# Mutating a nanobody against a Dermabacter PemK/MazF toxin

The starting design was a 118-residue nanobody: EVQLVESGGGLVQPGGSLRLSCAASGFTLSRHLMSWVRQAPGKGLEWIGRIGVSGNTKYNPSLQSLVTISRDNSKNTLYLQMNSLRAEDTATYYCARRLTSRTGQGYWGQGTTVTVSS

Its target was a PemK/MazF family toxin from a Dermabacter type II toxin-antitoxin system: MTLTRGNIYWVDLGYGEKPFLVVSNNARNRALKSAIVARITTSEKPPLESIVKLSSYDPLVGRVLCDDLETIDEDEVLRHGGALSLHTMQLVDRGLRAALALR

Computed backbone of the complex, before any changes:
């Protein structure tokens, strides 16, 4: 299954089936058949710029943990979970910059 | 607890065939990318191939005409079919689930030994 930035994929990395947001660029995703992903959780979290609450326009309820990054292989995907809205992805972009101390 | 138990190894003549099994417990095998690897005596690990969640397979190019990876989800079991066996295929064979970077570690069993000898 092709991995596309801004899209959610369900994967079991040994902790049960969980949703992950693709945050890596699509040229890299196609070339390496893998993606860097941020975990999505329904757990309550402190208010940090790196923790982005999903909106009613997004396909899922929860928070994107921009500091909780992993790599997934496209062959590990159980199913596609939809795409985040453009506005939420702009917040995720800021959250990633904050988590990684990028200017 | 996650366990992987390989079986089906033994003595086989050159040109013969053998099917190895890997029984998984403590997790649903079909939810994970699974691999077969082997280690010949005195050698390093050699990757044989993998099976993805969708059932798609990829193989080491040097072995792809000789091996087939499959699984039986109702038995939670992974298989390695090997054909046209040669003396160089003598090794201990392991099934593996990939290492996760956070809290997981790679899981593999004790292995099953295949000896190809006339």

Nothing was measured; all structures and outcomes here are computed predictions. Numbering is sequential along each chain rather than by an antibody scheme, and residues are the binder's unless marked as the target's.

The nanobody sat on an acidic surface. In CDR1, R31 formed a salt bridge with target E17, H32 met target D12, and L33 lay against target D73 and E76. In CDR2, R50, V53, N56 and K58 converged on target D75. In CDR3, R98 paired with target E76 and R102 with target D68, while T100 rested on target L13.

Each mutant was made from the best design so far, the current lead, and compared with it.

## R50Y and R97N

R50 formed salt bridges with target D73 and D75, while R97 only grazed target G14. The mutant was predicted to bind more loosely than the current lead. It had no reliable pose, but losing a positive charge beside those aspartates is a plausible cause.

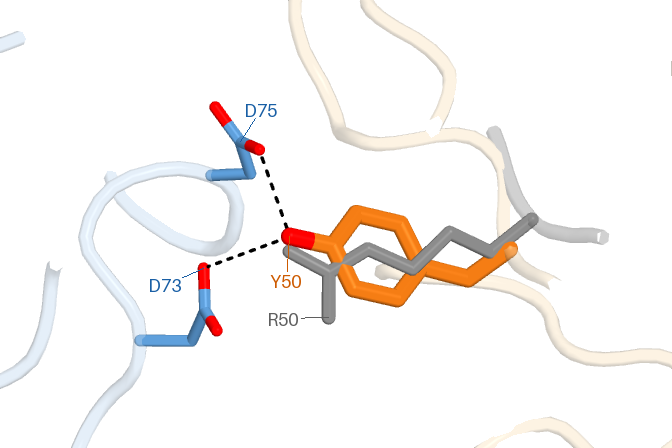
R50Y beside target D73 and D75, with the old side chain gray, the new one orange and target residues blue. Dashes in these pictures mark polar contacts in a single prediction; only those that persist from model to model count as bonds in the text.

## R50Y, V53H, R98Q and T103E

R50 and R98 paired with target acids, V53 made a backbone hydrogen bond to target D75 and lay against target E76 and L78, and T103 brushed target Y15. With these mutations introduced, binding was predicted to weaken greatly. No dependable pose emerged, perhaps because removing arginines and adding glutamate suited the acidic surface poorly.

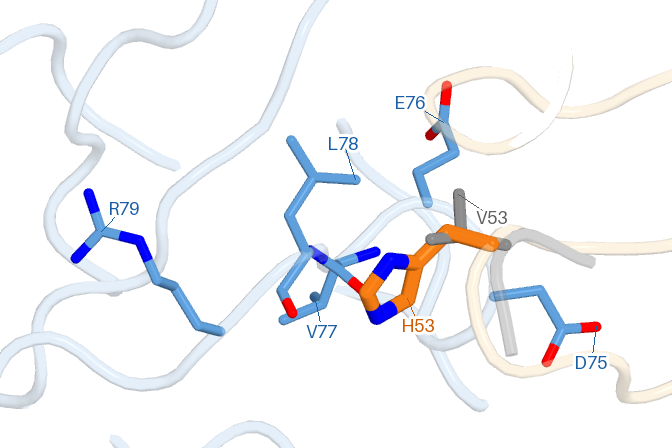
V53H with target D75 through R79.

## R31Y, L33N, G52K and N56K

R31 paired with target E17, L33 covered target D73 and E76, and G52 skimmed target D75, to which N56 hydrogen-bonded. In the presence of these mutations, predicted binding appeared sharply diminished. The placement was uncertain, but adding lysines evidently did not guarantee a fit to an acidic site.

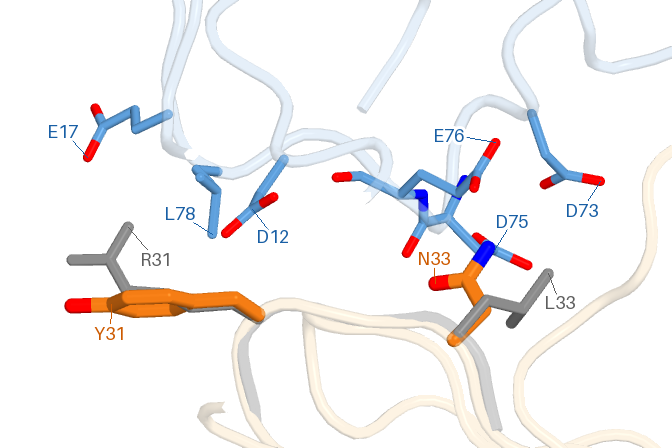
L33N and R31Y, laid onto the earlier pose, near target D12, E17, D73 and E76.

## N56S and T103F

N56 hydrogen-bonded to target D75, and T103 scarcely reached target Y15. The model indicated impaired binding. S56 kept the hydrogen bond, F103 settled against target Y15, and R98 replaced T100 against target L13. These contacts do not explain the decline.

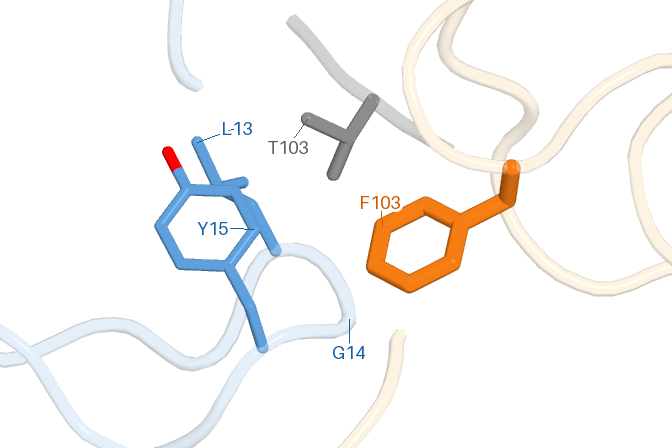
T103F near target L13, G14 and Y15, with the old binder laid onto the new pose.

## G52S, T100K, R102Y and G104R

G52 grazed target D75, T100 touched target L13, R102 paired with target D68, and G104 had no regular partner. Predicted binding was far looser than the current lead's. No trustworthy pose resulted; replacing glycines may have strained the loops.

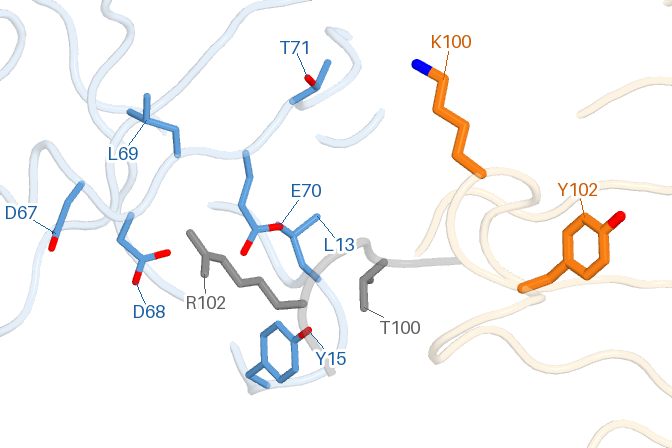
R102Y and T100K, laid onto the earlier pose, near target L13, Y15, D68 and E70.

## S54K and S101P

S54 made no lasting contact, and S101 only brushed target E70. Once these mutations were introduced, binding was predicted to improve, and this mutant became the current lead.

K54 hydrogen-bonded to the backbone of target L78. P101 nestled against target L13 and E70 and made a backbone hydrogen bond to target Y15, while T100 shifted from target L13 to Y15. Lysine probably supplied reach that serine lacked, and proline may have stiffened CDR3, though neither was tested alone.

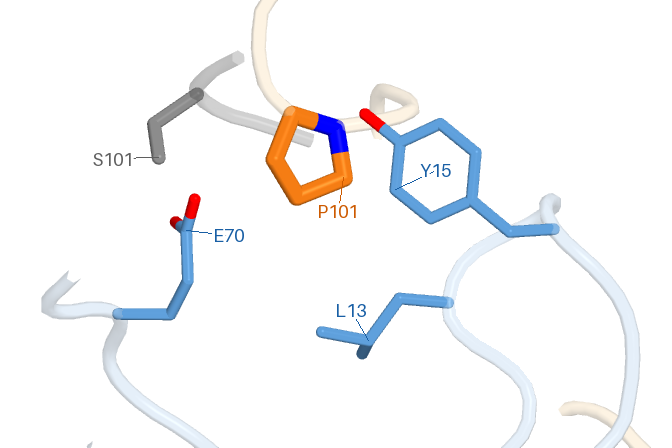
S101P with target L13, Y15 and E70.

## V53N and T103D

V53 lay along target E76, V77 and L78, its backbone bonded to target D75; T103 now had no stable contact. With this pair present, modelled binding appeared greatly diminished. The pose was unresolved. A polar amide may have suited valine's niche poorly, or the acidic target may have repelled the aspartate.

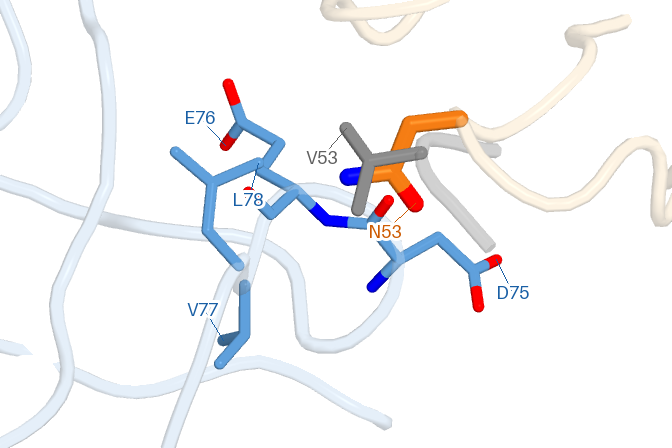
V53N with target D75 through L78.

## N56S, T100R, P101R and T103F

N56 bonded to target D75, T100 and P101 met target Y15, P101 also touched target L13 and E70, and T103 was free. The model returned severely impaired binding and no credible pose. Losing proline's constraint was one possible cause among several.

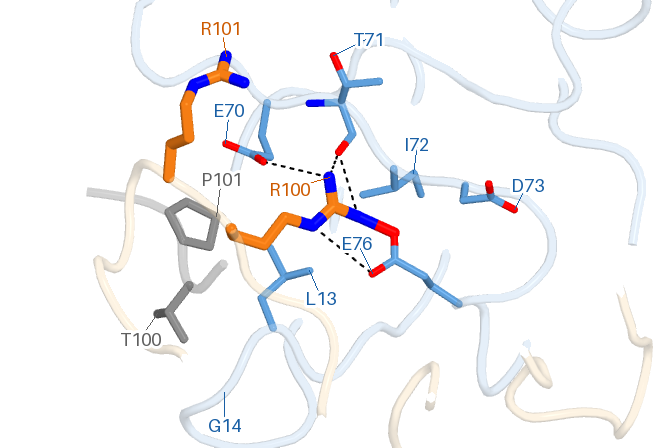
T100R and P101R near target L13, E70, D73 and E76.

## G52H and P101M

G52 sat at the edge of target D75, and P101 engaged target L13, Y15 and E70. The mutant was computed to be a much looser binder than the current lead. It could not be placed reliably; histidine may have crowded CDR2, or methionine relaxed CDR3.

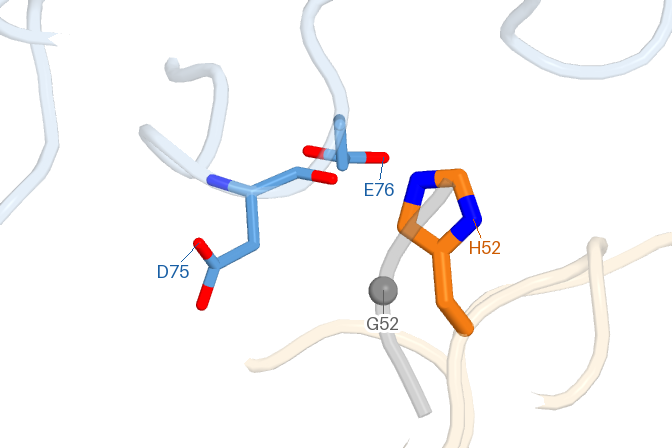
G52H with target D75 and E76.

## R50A and P101L

R50 bridged target D73 and D75, while P101 fitted against target L13 and E70. With both replaced, binding was expected to weaken.

A50 lost the salt bridges, and L101 merely grazed target E70. L33 left target D73 and T100 left target Y15. K58 gained a salt bridge to target D73, apparently too little to compensate.

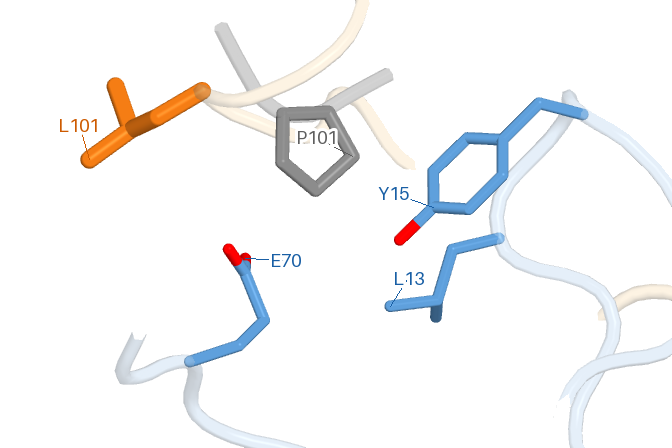
P101L with target L13, Y15 and E70.

## G52K, V53I, R98H and R102K

G52 and V53 adjoined target D75. R98 engaged target T71 and E76, and R102 met target Y15 and D68, close to the like charge of target R39. Under these mutations, predicted binding appeared much reduced. No convincing pose formed. Added bulk in CDR2 could have contributed, as could histidine, which is shorter than arginine and mostly neutral.

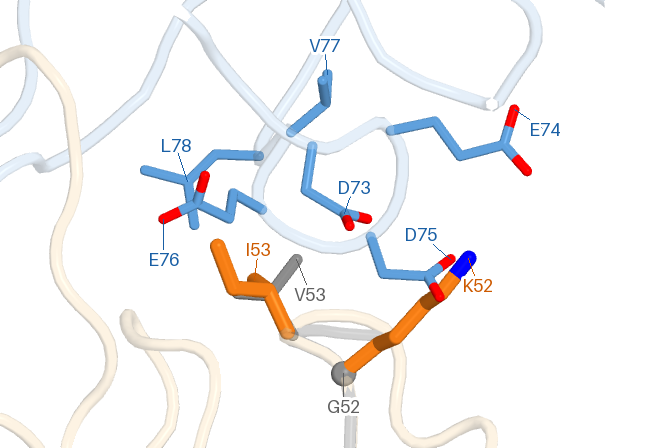
V53I and G52K, laid onto the earlier pose, with target D73 through L78.

## N56K and T100F

N56 hydrogen-bonded to target D75, and T100 leaned on target Y15. The computed result was heavily impaired binding. With the pose in doubt, one can only suggest that lysine crowded the positive R50 and K58, or that phenylalanine fitted poorly.

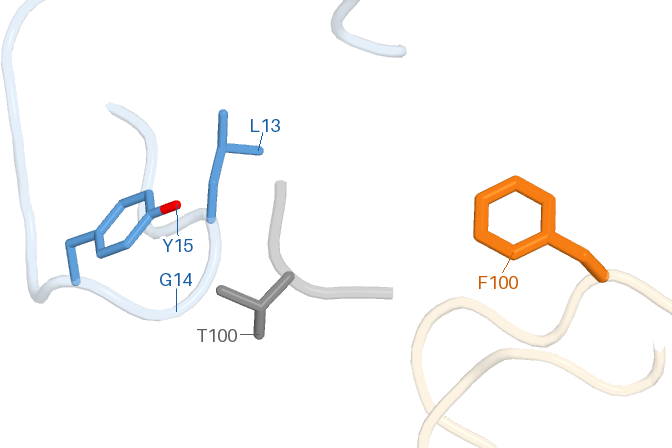
T100F, laid onto the earlier pose, with target L13, G14 and Y15.

## R31F, H32Q, R50H and V53W

R31 paired with target D12 and E17, H32 touched target D12, R50 bridged target D73 and D75, and V53 lined target E76 through L78. This mutant was predicted to bind far more loosely than the current lead. It found no clear pose, plausibly because it shed arginines while putting tryptophan in a small residue's place.

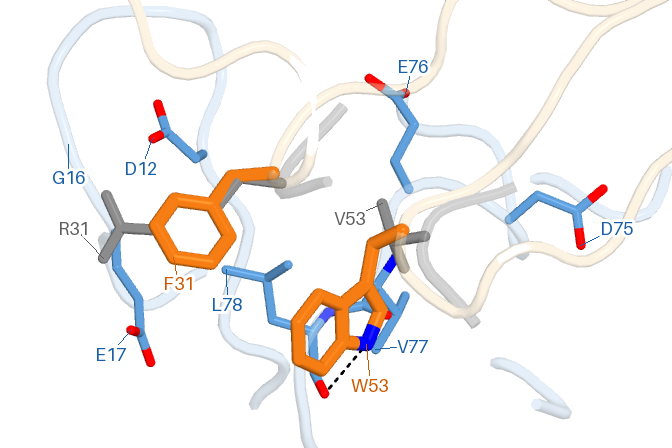
V53W and R31F near target D12, E17, E76 and L78.

## G52A, K54V, R98K and P101A

G52 skimmed target D75, K54 bonded to target L78, R98 held target T71 and E76, and P101 met target L13, Y15 and E70. When these mutations were made, binding was predicted to weaken sharply. The geometry was uncertain, though valine cannot donate lysine's side-chain hydrogen bond, and lysine lacks arginine's broad bonding group.

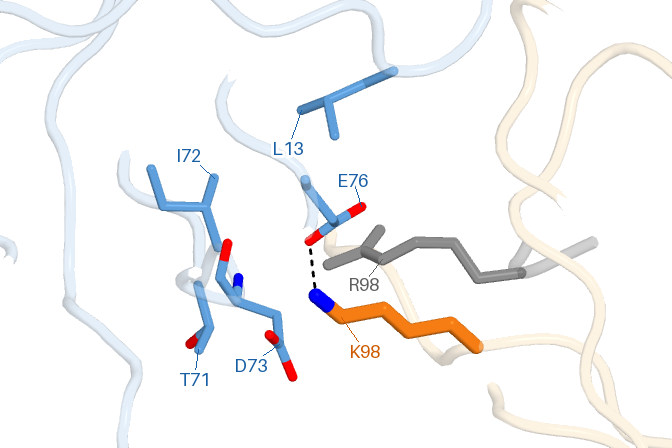
R98K near target L13, T71, D73 and E76.

## H32F, T100R, R102Y and Q105R

H32 hydrogen-bonded to the backbone of target D12, and T100 touched target Y15. R102 engaged target Y15 and D68 near target R39, and Q105 had no steady partner. In the presence of these mutations, predicted binding appeared enhanced, and all were carried into the current lead.

F32 spread across target D12, L13 and G14, and R100 formed a salt bridge with target E76. Y102 and R105 made no lasting contacts. R98 shifted its packing from target E76 to L13 but kept its salt bridge, while R31 left target L78 and P101 left target L13.

Broader aromatic packing, the new charge pair and less repulsion from target R39 may each have helped. T100R and R102Y had both appeared in poorer mutants, so the accompanying mutations probably mattered.

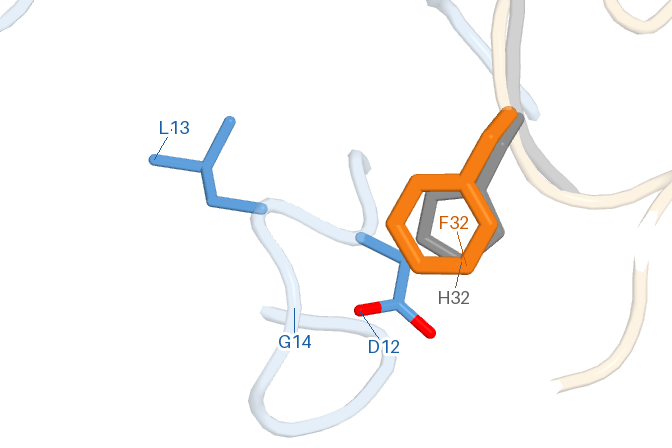
H32F with target D12, L13 and G14.

## R50W and R97E

R50 still bridged target D73 and D75, and R97 brushed target G14. The model reported strongly impaired binding without a settled pose. Lost charge complementarity was a likely factor, as in every mutant replacing R50.

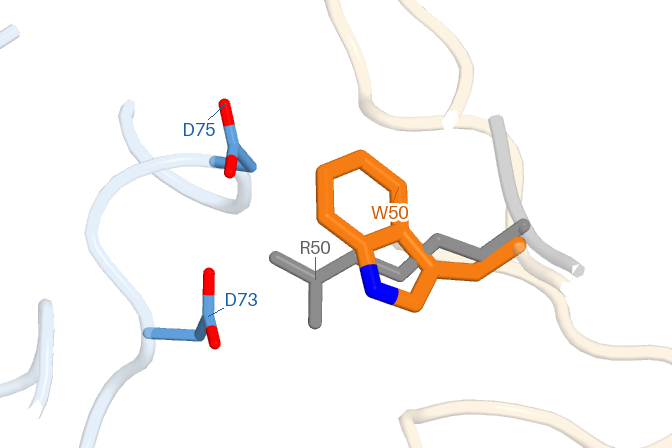
R50W with target D73 and D75.

## F32H, K54S, K58S and P101R

F32 covered target D12 through G14, K54 bonded to target L78, and K58 paired with target D75; P101 no longer had a stable contact. Modelled binding was much looser than the current lead's. No firm pose emerged, possibly because reverting positions 32 and 54 compounded the loss of K58's charge.

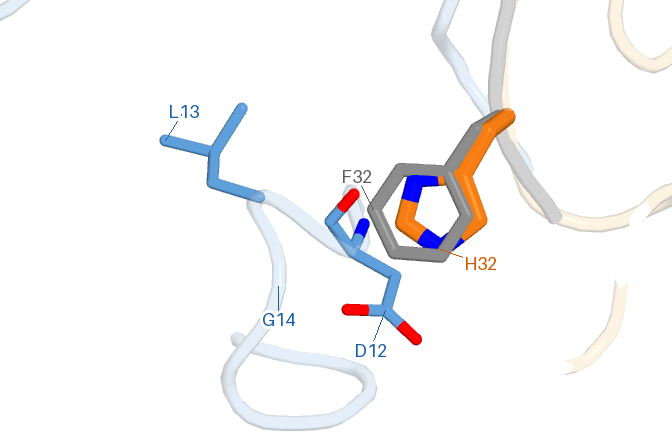
F32H with target D12, L13 and G14.

## N56S and R100S

N56 hydrogen-bonded to target D75, and R100 paired with target E76. With serines introduced, binding was predicted to weaken greatly. S56 kept its bond, but S100 lost contact and R31 stopped packing against target D12. The missing salt bridge is the likelier cause, although every mutant carrying N56S fared worse.

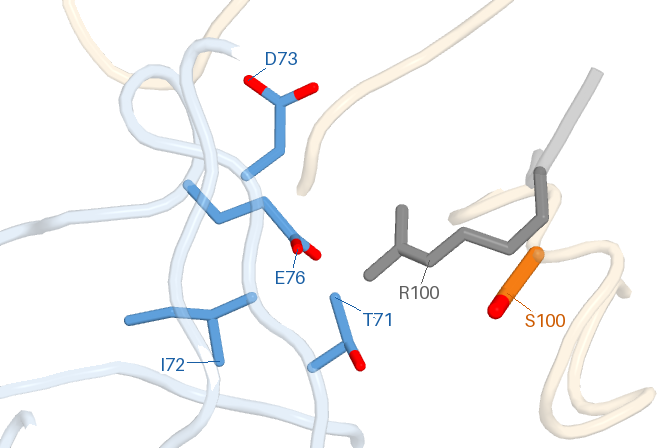
R100S with target T71, I72, D73 and E76.

## F32T, V53I, K54R and R98E

F32 lay over target D12 through G14, V53 and K54 met target L78, and R98 engaged target L13 and E76. With these mutations present, computed binding appeared severely diminished. The pose was unreliable, but a glutamate facing target E76 would probably turn attraction into repulsion.

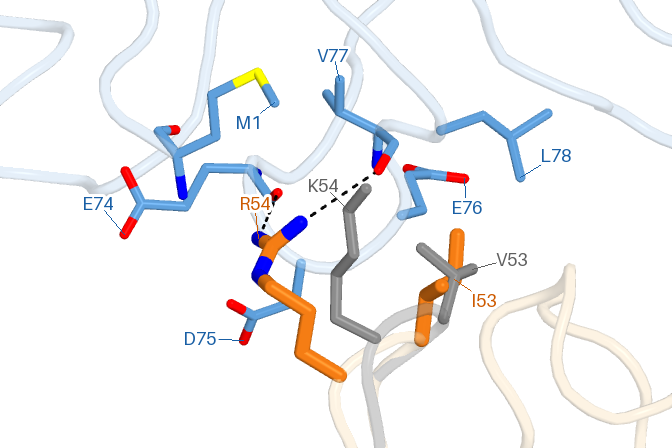
V53I and K54R with target M1 and E74 through L78.

## The resulting design

The best design carried H32F, S54K, T100R, S101P, R102Y and Q105R: EVQLVESGGGLVQPGGSLRLSCAASGFTLSRFLMSWVRQAPGKGLEWIGRIGVKGNTKYNPSLQSLVTISRDNSKNTLYLQMNSLRAEDTATYYCARRLRPYTGRGYWGQGTTVTVSS

It was predicted to bind far better than the starting design, with moderate confidence in the modelled interface.

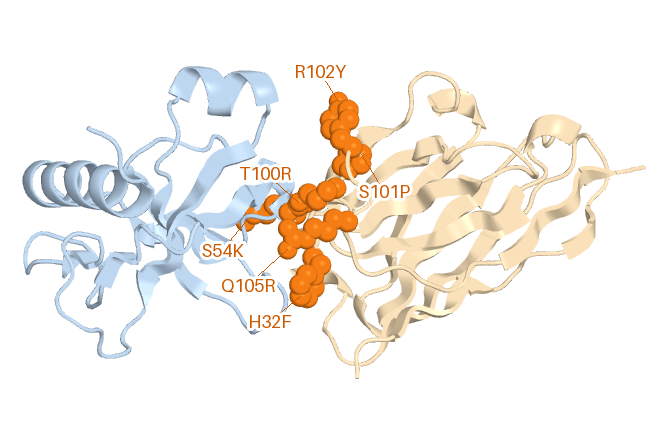
The final complex, with the target pale blue, the binder pale orange and side chains that differ from the start as orange spheres.

## What this target wants from a binder

The predictions favored well-placed positive side chains around the target's acids: R50 at target D73 and D75, K58 at target D75, R98 and R100 at target E76, and R31 at target D12 and E17. N56 added a neutral hydrogen bond to target D75, and the long K54 reached the backbone of target L78.

They also favored nonpolar packing among those charges: aromatic F32 over target D12 through G14, L33 against the acidic cluster, and compact V53 along target E76 through L78. Proline at 101 may serve mainly to shape its loop.

The predictions disfavored mutants that replaced R50 or R98, added acidic residues to CDR3, enlarged G52, or made V53 bulkier or polar. Extra positive charge was not enough by itself. Because mutations always came in groups, these preferences for individual positions remain inferences.